Mutating a nanobody against a phage terminase small subunit

The target was the P27 family phage terminase small subunit from Finegoldia magna.

Target sequence: MIKTKDIKKYLLDNVEEQDPVTLEKIDRYIEFVEVLQMLLNTVKEVGVTTVTTNATQKFTKANPALAEINKLNTQLLNIERSFKFKEKDIEVERVELI

Starting nanobody, numbered sequentially like the target: QVQLQESGGGLVQAGGSLRLSCAASGSTISNRAMGWYRQAPGKEREFVAGILPGGLTYYADSVKGRFTISRDNDTVYLQMNSLKPEDTAVYYCAASDGFLLLYELQVAYWGQGTQVTVSS

Folding the sequences together gives this model.
Amino acid sequence: MIKTKDIKKYLLDNVEEQDPVTLEKIDRYIEFVEVLQMLLNTVKEVGVTTVTTNATQKFTKANPALAEINKLNTQLLNIERSFKFKEKDIEVERVELI
Amino acid sequence: QVQLQESGGGLVQAGGSLRLSCAASGSTISNRAMGWYRQAPGKEREFVAGILPGGLTYYADSVKGRFTISRDNDTVYLQMNSLKPEDTAVYYCAASDGFLLLYELQVAYWGQGTQVTVSS
């Protein structure tokens, strides 16, 4: 599929300025994409529930990866909205912003 | 609410070419990752190609070098060259809610599909 190094290169090539704050956002965005990929793979392999052992008993509970997937997806969308891109006209429907 | 309509499918001989189009309506797609998926009979739907809002493209290994995804304002295209019988499938246009379309779970809107049939 797409590799995170290619996503990073795309962001670096297309942001308006590579100031330290923007560079940190890019690094953080890539980190979150990588963690999201790992968590999605965990859910695929283990399932939406997991077994926890306490002493001699086993318990079935929701895979903790599900909560983190939701958090990361929200954070990715938030970071996405904060990027400023080169000469991109992002006014798709300008009137809607009133 | 995005509505997606594919067109351009059909019957073609192996080695031939087809160009699929996906027209979007209801809301703009300019800020969304877009892609194409396909499903052959009896198989799971699989990723074919994707394009980010800024134009970065990426492909499944099985189609690299043969297929090209591109986009205009409200339309996404898939140019399919050097077609093989294993490319026979229903092709679906897909739109994400955001910047990325890495996994099918990120698809917010699907088209109805267009049949591509490649004869030997």
């Amino acid at each position: 599929m797409i590799k995170t190094k290619d996503i990073k290169k795309y962001l670096l090539d297309n942001v308006e300025e590579q100031d330290p704050v923007t560079l940190e956002k890019i690094d953080r965005y890539i980190e979150f994409v990588e963690v999201l990929q790992m968590l999605l793979n965990t859910v695929k392999e283990v399932g939406v529930t997991t077994v926890t052992t306490n002493a001699t008993q086993k318990f079935t509970k929701a895979n903790p990866a599900l909560a983190e997937i939701n958090k990361l997806n929200t954070q990715l969308l938030n970071i996405e909205r904060s990027f400023k891109f080169k000469e991109k006209d992002i006014e798709v429907e300008r009137v809607e912003l009133i | 609410q995005v509505q997606l309509q594919e067109s351009g499918g059909g019957l073609v001989q192996a080695g031939g070419s087809l160009r699929l189009s996906c027209a979007a309506s209801g809301s703009t797609i300019s800020n969304r990752a877009m892609g194409w998926y396909r499903q052959a009979p009896g198989k799971e739907r699989e990723f074919v190609a994707g394009i980010l809002p800024g134009g970065l493209t990426y492909y499944a290994d099985s189609v690299k070098g043969r297929f090209t995804i591109s986009r205009d304002n409200d339309t996404v295209y898939l140019q399919m060259n050097s077609l093989k019988p294993e490319d026979t499938a229903v092709y679906y246009c897909a739109a994400s809610d955001g910047f990325l379309l890495l996994y099918e779970l990120q698809v917010a809107y699907w088209g109805q599909g267009t049949q591509v049939t490649v004869s030997s």

The structures and binding effects described here were all computed, not measured.

The first design carried L52V, in the nanobody's CDR2 loop, and was predicted to grip the target about as tightly as the starting sequence. Neither version settled into a reliable position on the target, so there were no contacts to compare. Valine is a shorter, similarly greasy substitute for leucine. The starting sequence remained the template, the best design so far and the base for the next mutation.

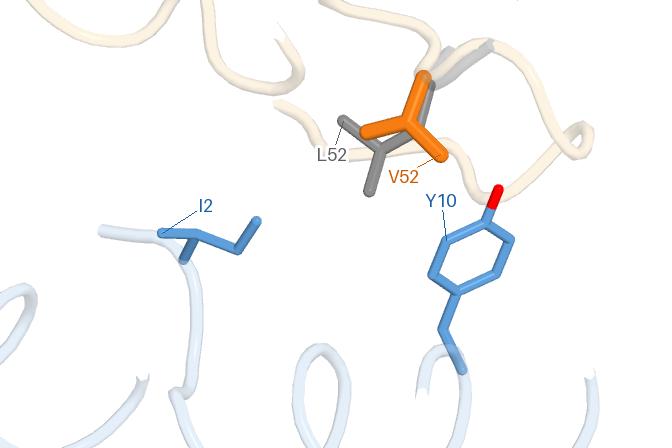
L52V beside target residues I2 and Y10, with the old side chain in gray, the new one in orange and the target's residues in blue. The close-ups each come from a single predicted structure, whose polar contacts are dashed; some don't hold up in repeat predictions, and the text doesn't count them.

G54F+G98I, compared with the template, came out roughly equivalent in predicted binding. These mutations replaced flexible glycines in CDR2 and CDR3 with large hydrophobic residues. Such side chains can help when they have a surface to lie against, but the placement of the nanobody stayed uncertain, and neither was kept.

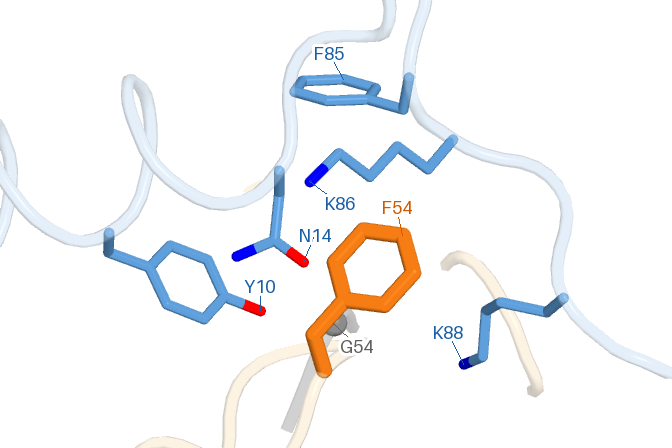
G54F with target residues Y10, N14, F85, K86 and K88.

L100R seemed to hurt binding in the prediction. It exchanged a hydrophobic CDR3 side chain for a long, positively charged one. With no dependable pose before or after, contacts could not explain the drop.

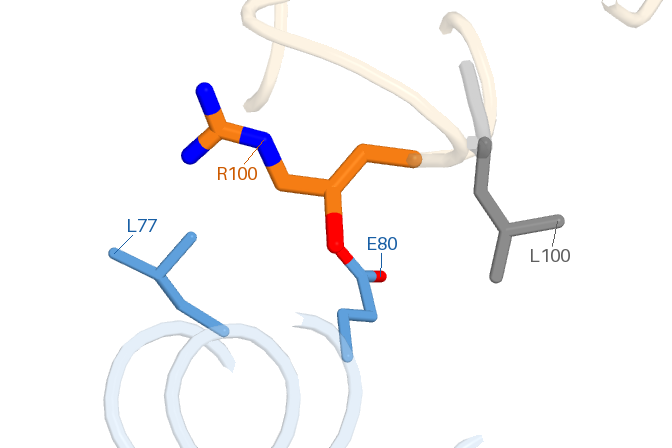
L100R near target residues L77 and E80, with the old binder laid onto the new pose.

The L52F form of the nanobody was predicted to grip the target more tightly. A well-defined complex now appeared, with the new F52 resting against the target's helical residue I7. Phenylalanine offers a broader hydrophobic face than leucine or valine, which probably gave CDR2 an anchor that the smaller residues could not supply. L52F became the template.

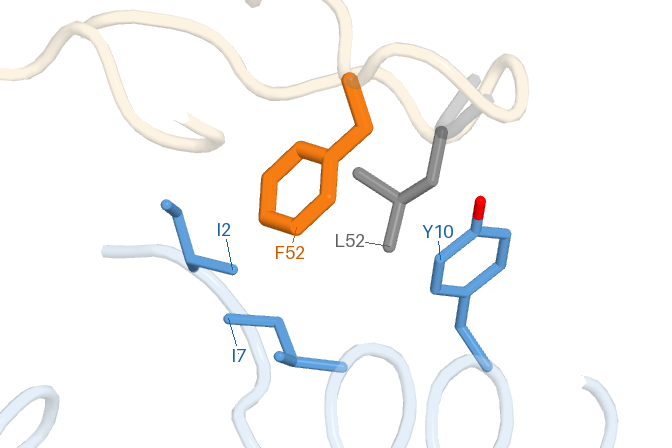
L52F with target residues I2, I7 and Y10.

Set against this template, L56R was weaker in the model. L56, also in CDR2, had been packed against the target's D6, and with arginine the pose became uncertain. A nearby aspartate might look like an invitation to form a salt bridge, but the result suggested that leucine's compact hydrophobic shape mattered more than an opposite charge.

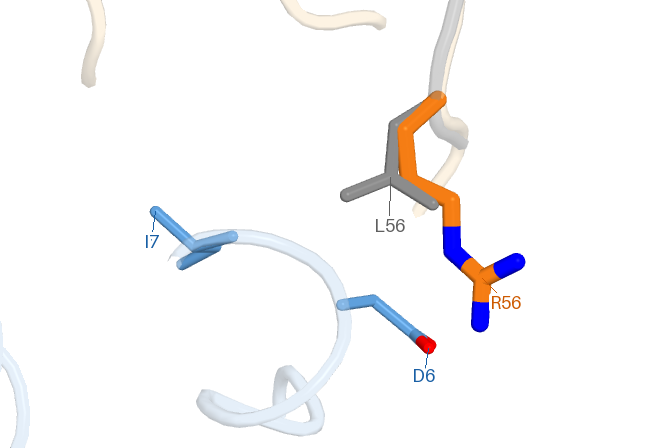
L56R near target residues D6 and I7, with the variant laid onto the earlier design's pose.

Y103R appeared to do severe damage to predicted binding. The CDR3 tyrosine had leaned on L40, in one of the target's helices, and the arginine version had no trustworthy placement. A leucine surface cannot compensate a charged group for the water it gives up, which may be why arginine fared so poorly.

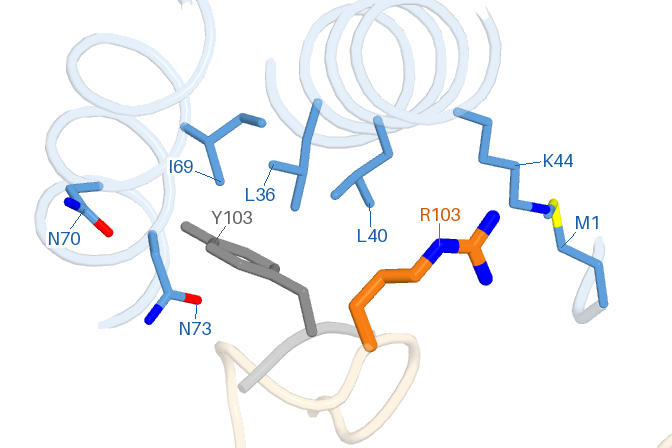
Y103R with target residues including L36, L40, K44 and I69.

With S30I+L105Y, the nanobody was expected to hold the target less tightly. Neither S30 in CDR1 nor L105 in CDR3 had touched the target consistently, yet enlarging both left the complex poorly defined. No particular lost contact accounted for this, and the effect could not be assigned to either mutation alone.

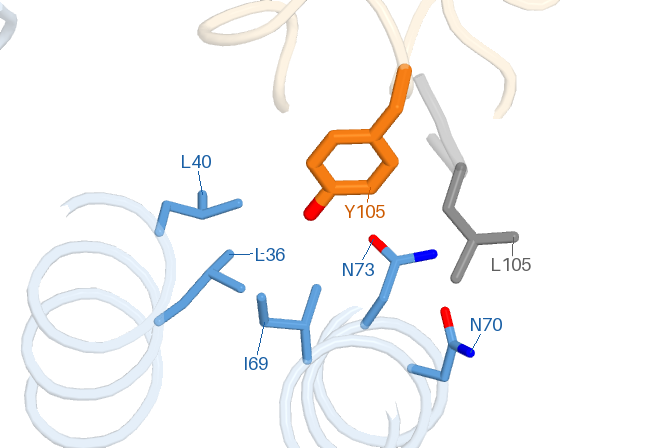
L105Y with target residues L36, L40, I69, N70 and N73.

L105N bound more strongly than the template in the prediction. Where the leucine had lacked a regular partner, the asparagine brushed the target's N70 and N73. A small amide, able to donate and accept hydrogen bonds, plausibly suited this polar stretch of helix better than leucine, although such light contacts explained the gain only in part. The template now carried L52F+L105N.

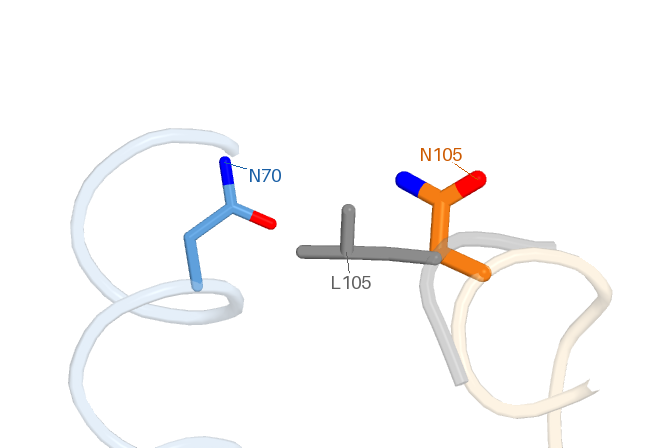
L105N with target residue N70.

Y103I looked harmful to modelled binding. In the current template, the tyrosine reached both L40 and I69 of the target, whereas isoleucine kept only L40. The lost contact may have contributed, and simply keeping the position hydrophobic was not enough to match tyrosine in this background.

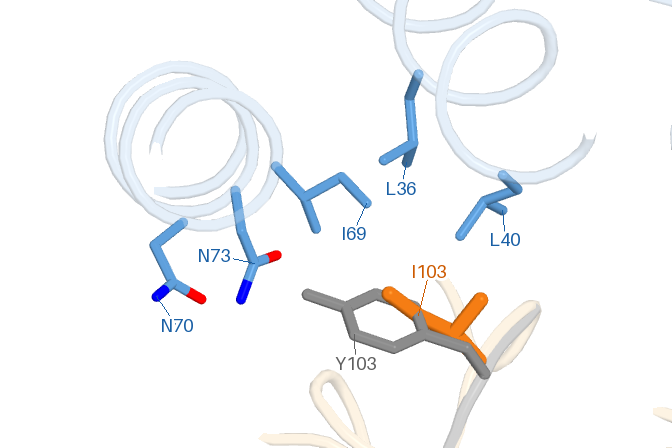
Y103I with target residues L36, L40, I69, N70 and N73.

The P53T form was predicted to grip the target far less tightly. The CDR2 proline had only grazed the target's Y10, but with threonine the nanobody no longer docked convincingly. Proline restricts the backbone, so its likely job was to hold the loop in shape and present the neighboring F52. A residue can matter a great deal while making little contact itself.

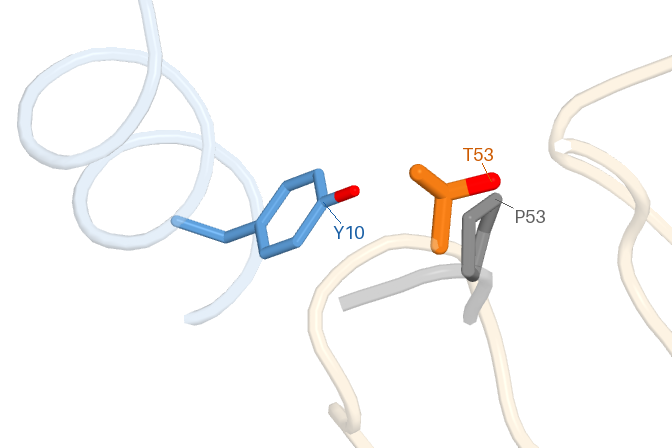
P53T near target residue Y10, with the variant laid onto the earlier design's pose.

Next to the template, L56P was much weaker in computed binding. The leucine had been lying against the target's D6 and I7, and proline left no clear pose. Proline has less reach than leucine and lacks a backbone NH, so it may have both removed the packing and distorted CDR2.

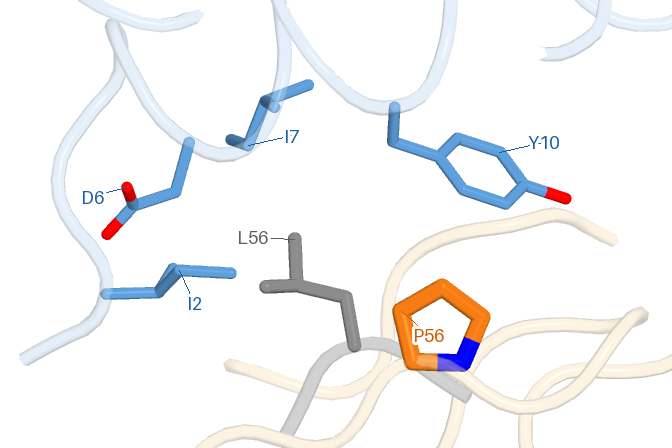
L56P with target residues I2, D6, I7 and Y10.

G98Y+L102T seemed to hurt predicted binding badly. In CDR3, G98 had sat just within reach of the target's L77 and E80, while L102 had lightly touched its I2, L36, Q37 and L40. The double mutant could not be placed reliably. Tyrosine may have crowded a spot that suited glycine, or threonine may have given up useful hydrophobic surface, but this design could not separate the two.

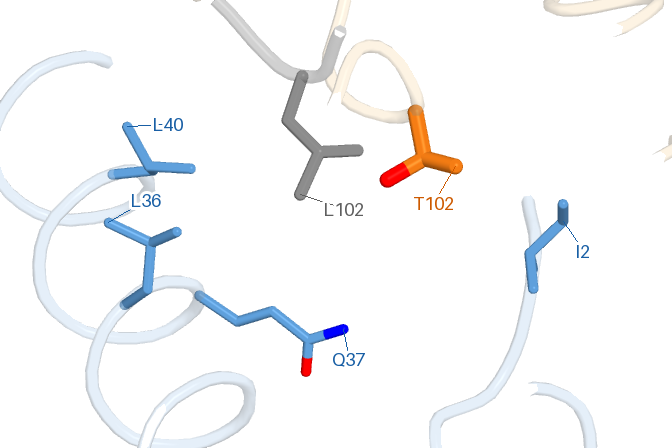
L102T with target residues I2, L36, Q37 and L40.

The nanobody with L56H was modelled as gripping the target far more loosely. Leucine's packing against the target's D6 and I7 again gave way to an uncertain pose. Histidine is near leucine in size, but flat and more polar. Taken with arginine and proline, it suggested that this position needed a nonpolar side chain with leucine's shape and reach.

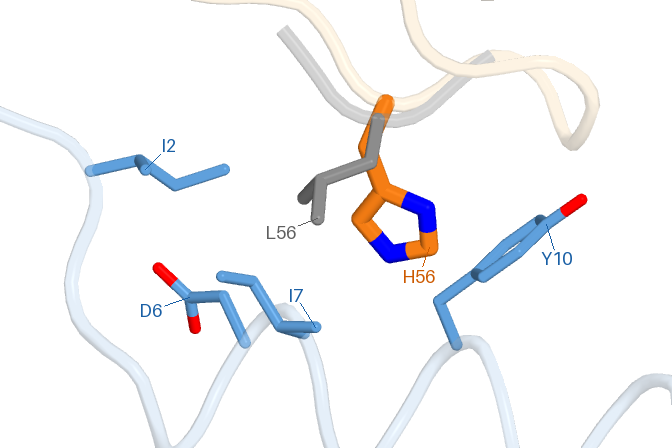
L56H with target residues I2, D6, I7 and Y10.

G54R was far stronger than the template in predicted binding. Glycine had offered only a backbone hydrogen bond to the target's Y10. Arginine kept that bond, lay against the target's Y10, N14, F85 and K88, and formed a hydrogen bond to the backbone of its K86. Elsewhere, the nanobody's L56 gained packing with target I2 and Y10, and its F99 with target L11.

Arginine probably fitted because its long stem could lie along aromatic surfaces while its tip reached a backbone partner in the target's loop. The earlier phenylalanine at this position had come with G98I and without F52, so it was not a fair comparison. G54R joined L52F and L105N in the template.

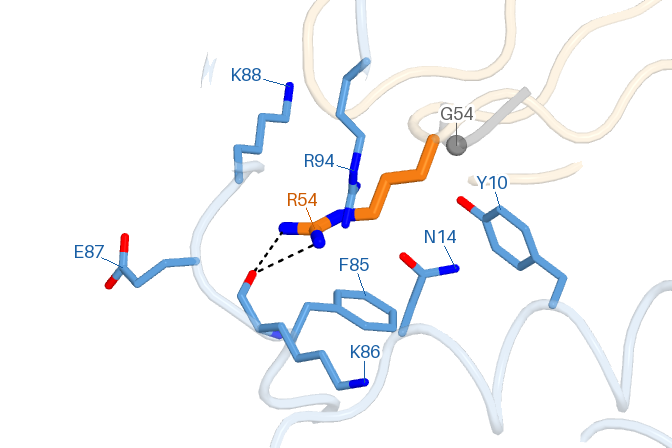
G54R with target residues including Y10, N14, F85, K86 and K88.

F52D+P53Q looked very damaging to binding in the model. By now the nanobody's F52 was packed against target I2, I7 and Y10, with P53 just touching Y10, and the double mutant lost any definite pose. It put a negative charge on a hydrophobic patch and removed the proline that had already seemed important. Either change could have been enough.

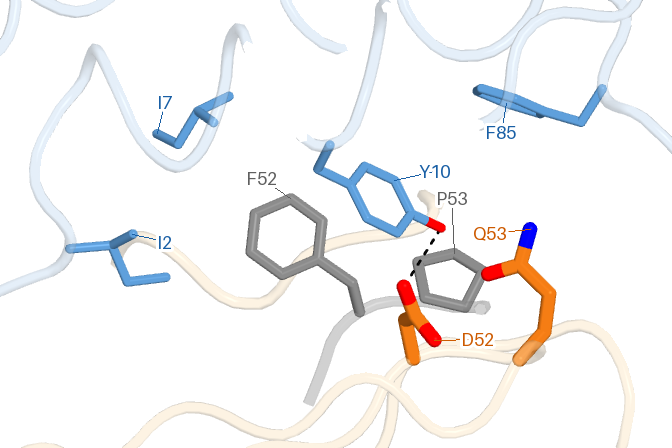
F52D+P53Q with target residues I2, I7, Y10 and F85.

The F52V form was predicted to grip the target much less tightly. Valine still met the target's Y10 but no longer reached its I2 or I7, and the backbone hydrogen bond from the nanobody's R54 to Y10 disappeared too. The phenylalanine ring therefore seemed both to fill the patch and to position the rest of the loop. Valine had made little difference in the first design, presumably because leucine had provided no such anchor to lose.

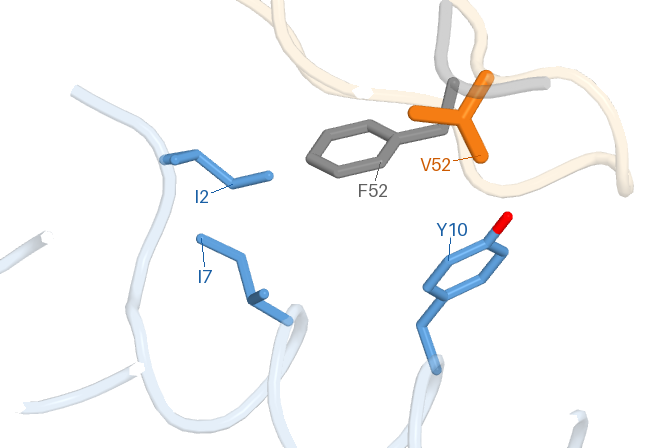
F52V with target residues I2, I7 and Y10.

D97S+Y103T, measured against the template only by prediction, was stronger. In CDR3, D97 had scarcely reached the target's L77, whereas serine packed against it. Y103 had covered target L36, L40 and I69, and threonine retained just L40. Meanwhile the nanobody's L102 took up packing with L36, and its F99 gained the target's Y29 and F83.

Removing a charge beside a leucine, shrinking position 103, or both may have let CDR3 settle more closely. Since isoleucine alone had also kept only L40 and had done worse, a smaller residue at 103 could not be assumed to help by itself. The credit belonged to the pair, and both mutations were kept.

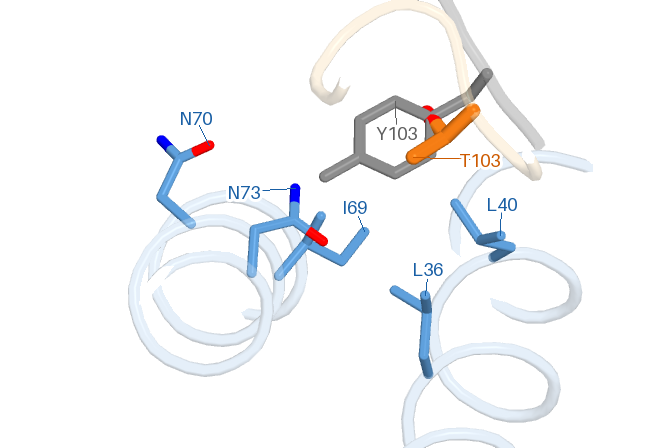
Y103T with target residues L36, L40, I69, N70 and N73.

That made L52F+G54R+D97S+Y103T+L105N the best design overall, with a well-defined modelled interface and far better predicted binding than the starting nanobody.

Final sequence: QVQLQESGGGLVQAGGSLRLSCAASGSTISNRAMGWYRQAPGKEREFVAGIFPRGLTYYADSVKGRFTISRDNDTVYLQMNSLKPEDTAVYYCAASSGFLLLTENQVAYWGQGTQVTVSS

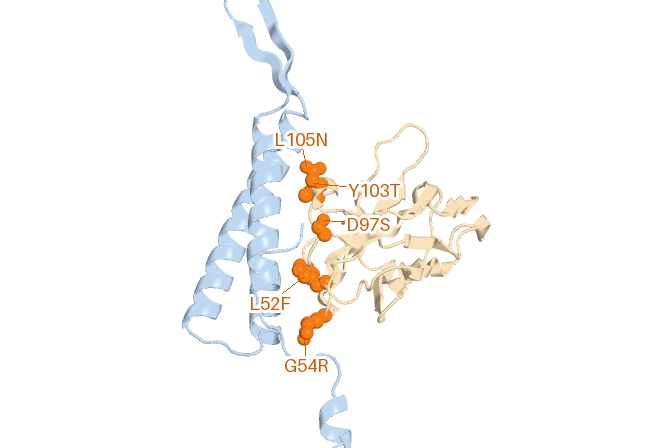
The whole final complex, with the target in pale blue, the nanobody in pale orange and the side chains that differ from the start as orange spheres.

For this target, the predictions favored a CDR2 built around the patch formed by target I2, I7 and Y10. That meant a large aromatic ring at nanobody position 52, proline at 53 and leucine at 56, with Y58 also resting on the target's I2. Arginine at 54 extended the interface to the target's N14, K86 and K88, and the backbone of the nanobody's S30 added a hydrogen bond to K88.

In CDR3, the favored design paired nonpolar surfaces with each other and amides with amides. F99 was never mutated, but it lay among the target's L11, Y29, E80, F83 and F85, and its backbone bonded to E80. L102 covered target L36, while the small, uncharged pair S97 and T103 met target L77 and L40. N105 and Q106 formed hydrogen bonds with the target's N70 and N73, respectively.

The predictions argued against shrinking F52, replacing P53, putting arginine, proline or histidine at 56, arginine at 100 or 103, or isoleucine alone at 103. Adding bulk at 98 or 105, tried only in pairs, brought no gain. They favored close packing on the target's hydrophobic patches, with longer polar side chains placed where a hydrogen-bond partner was within reach.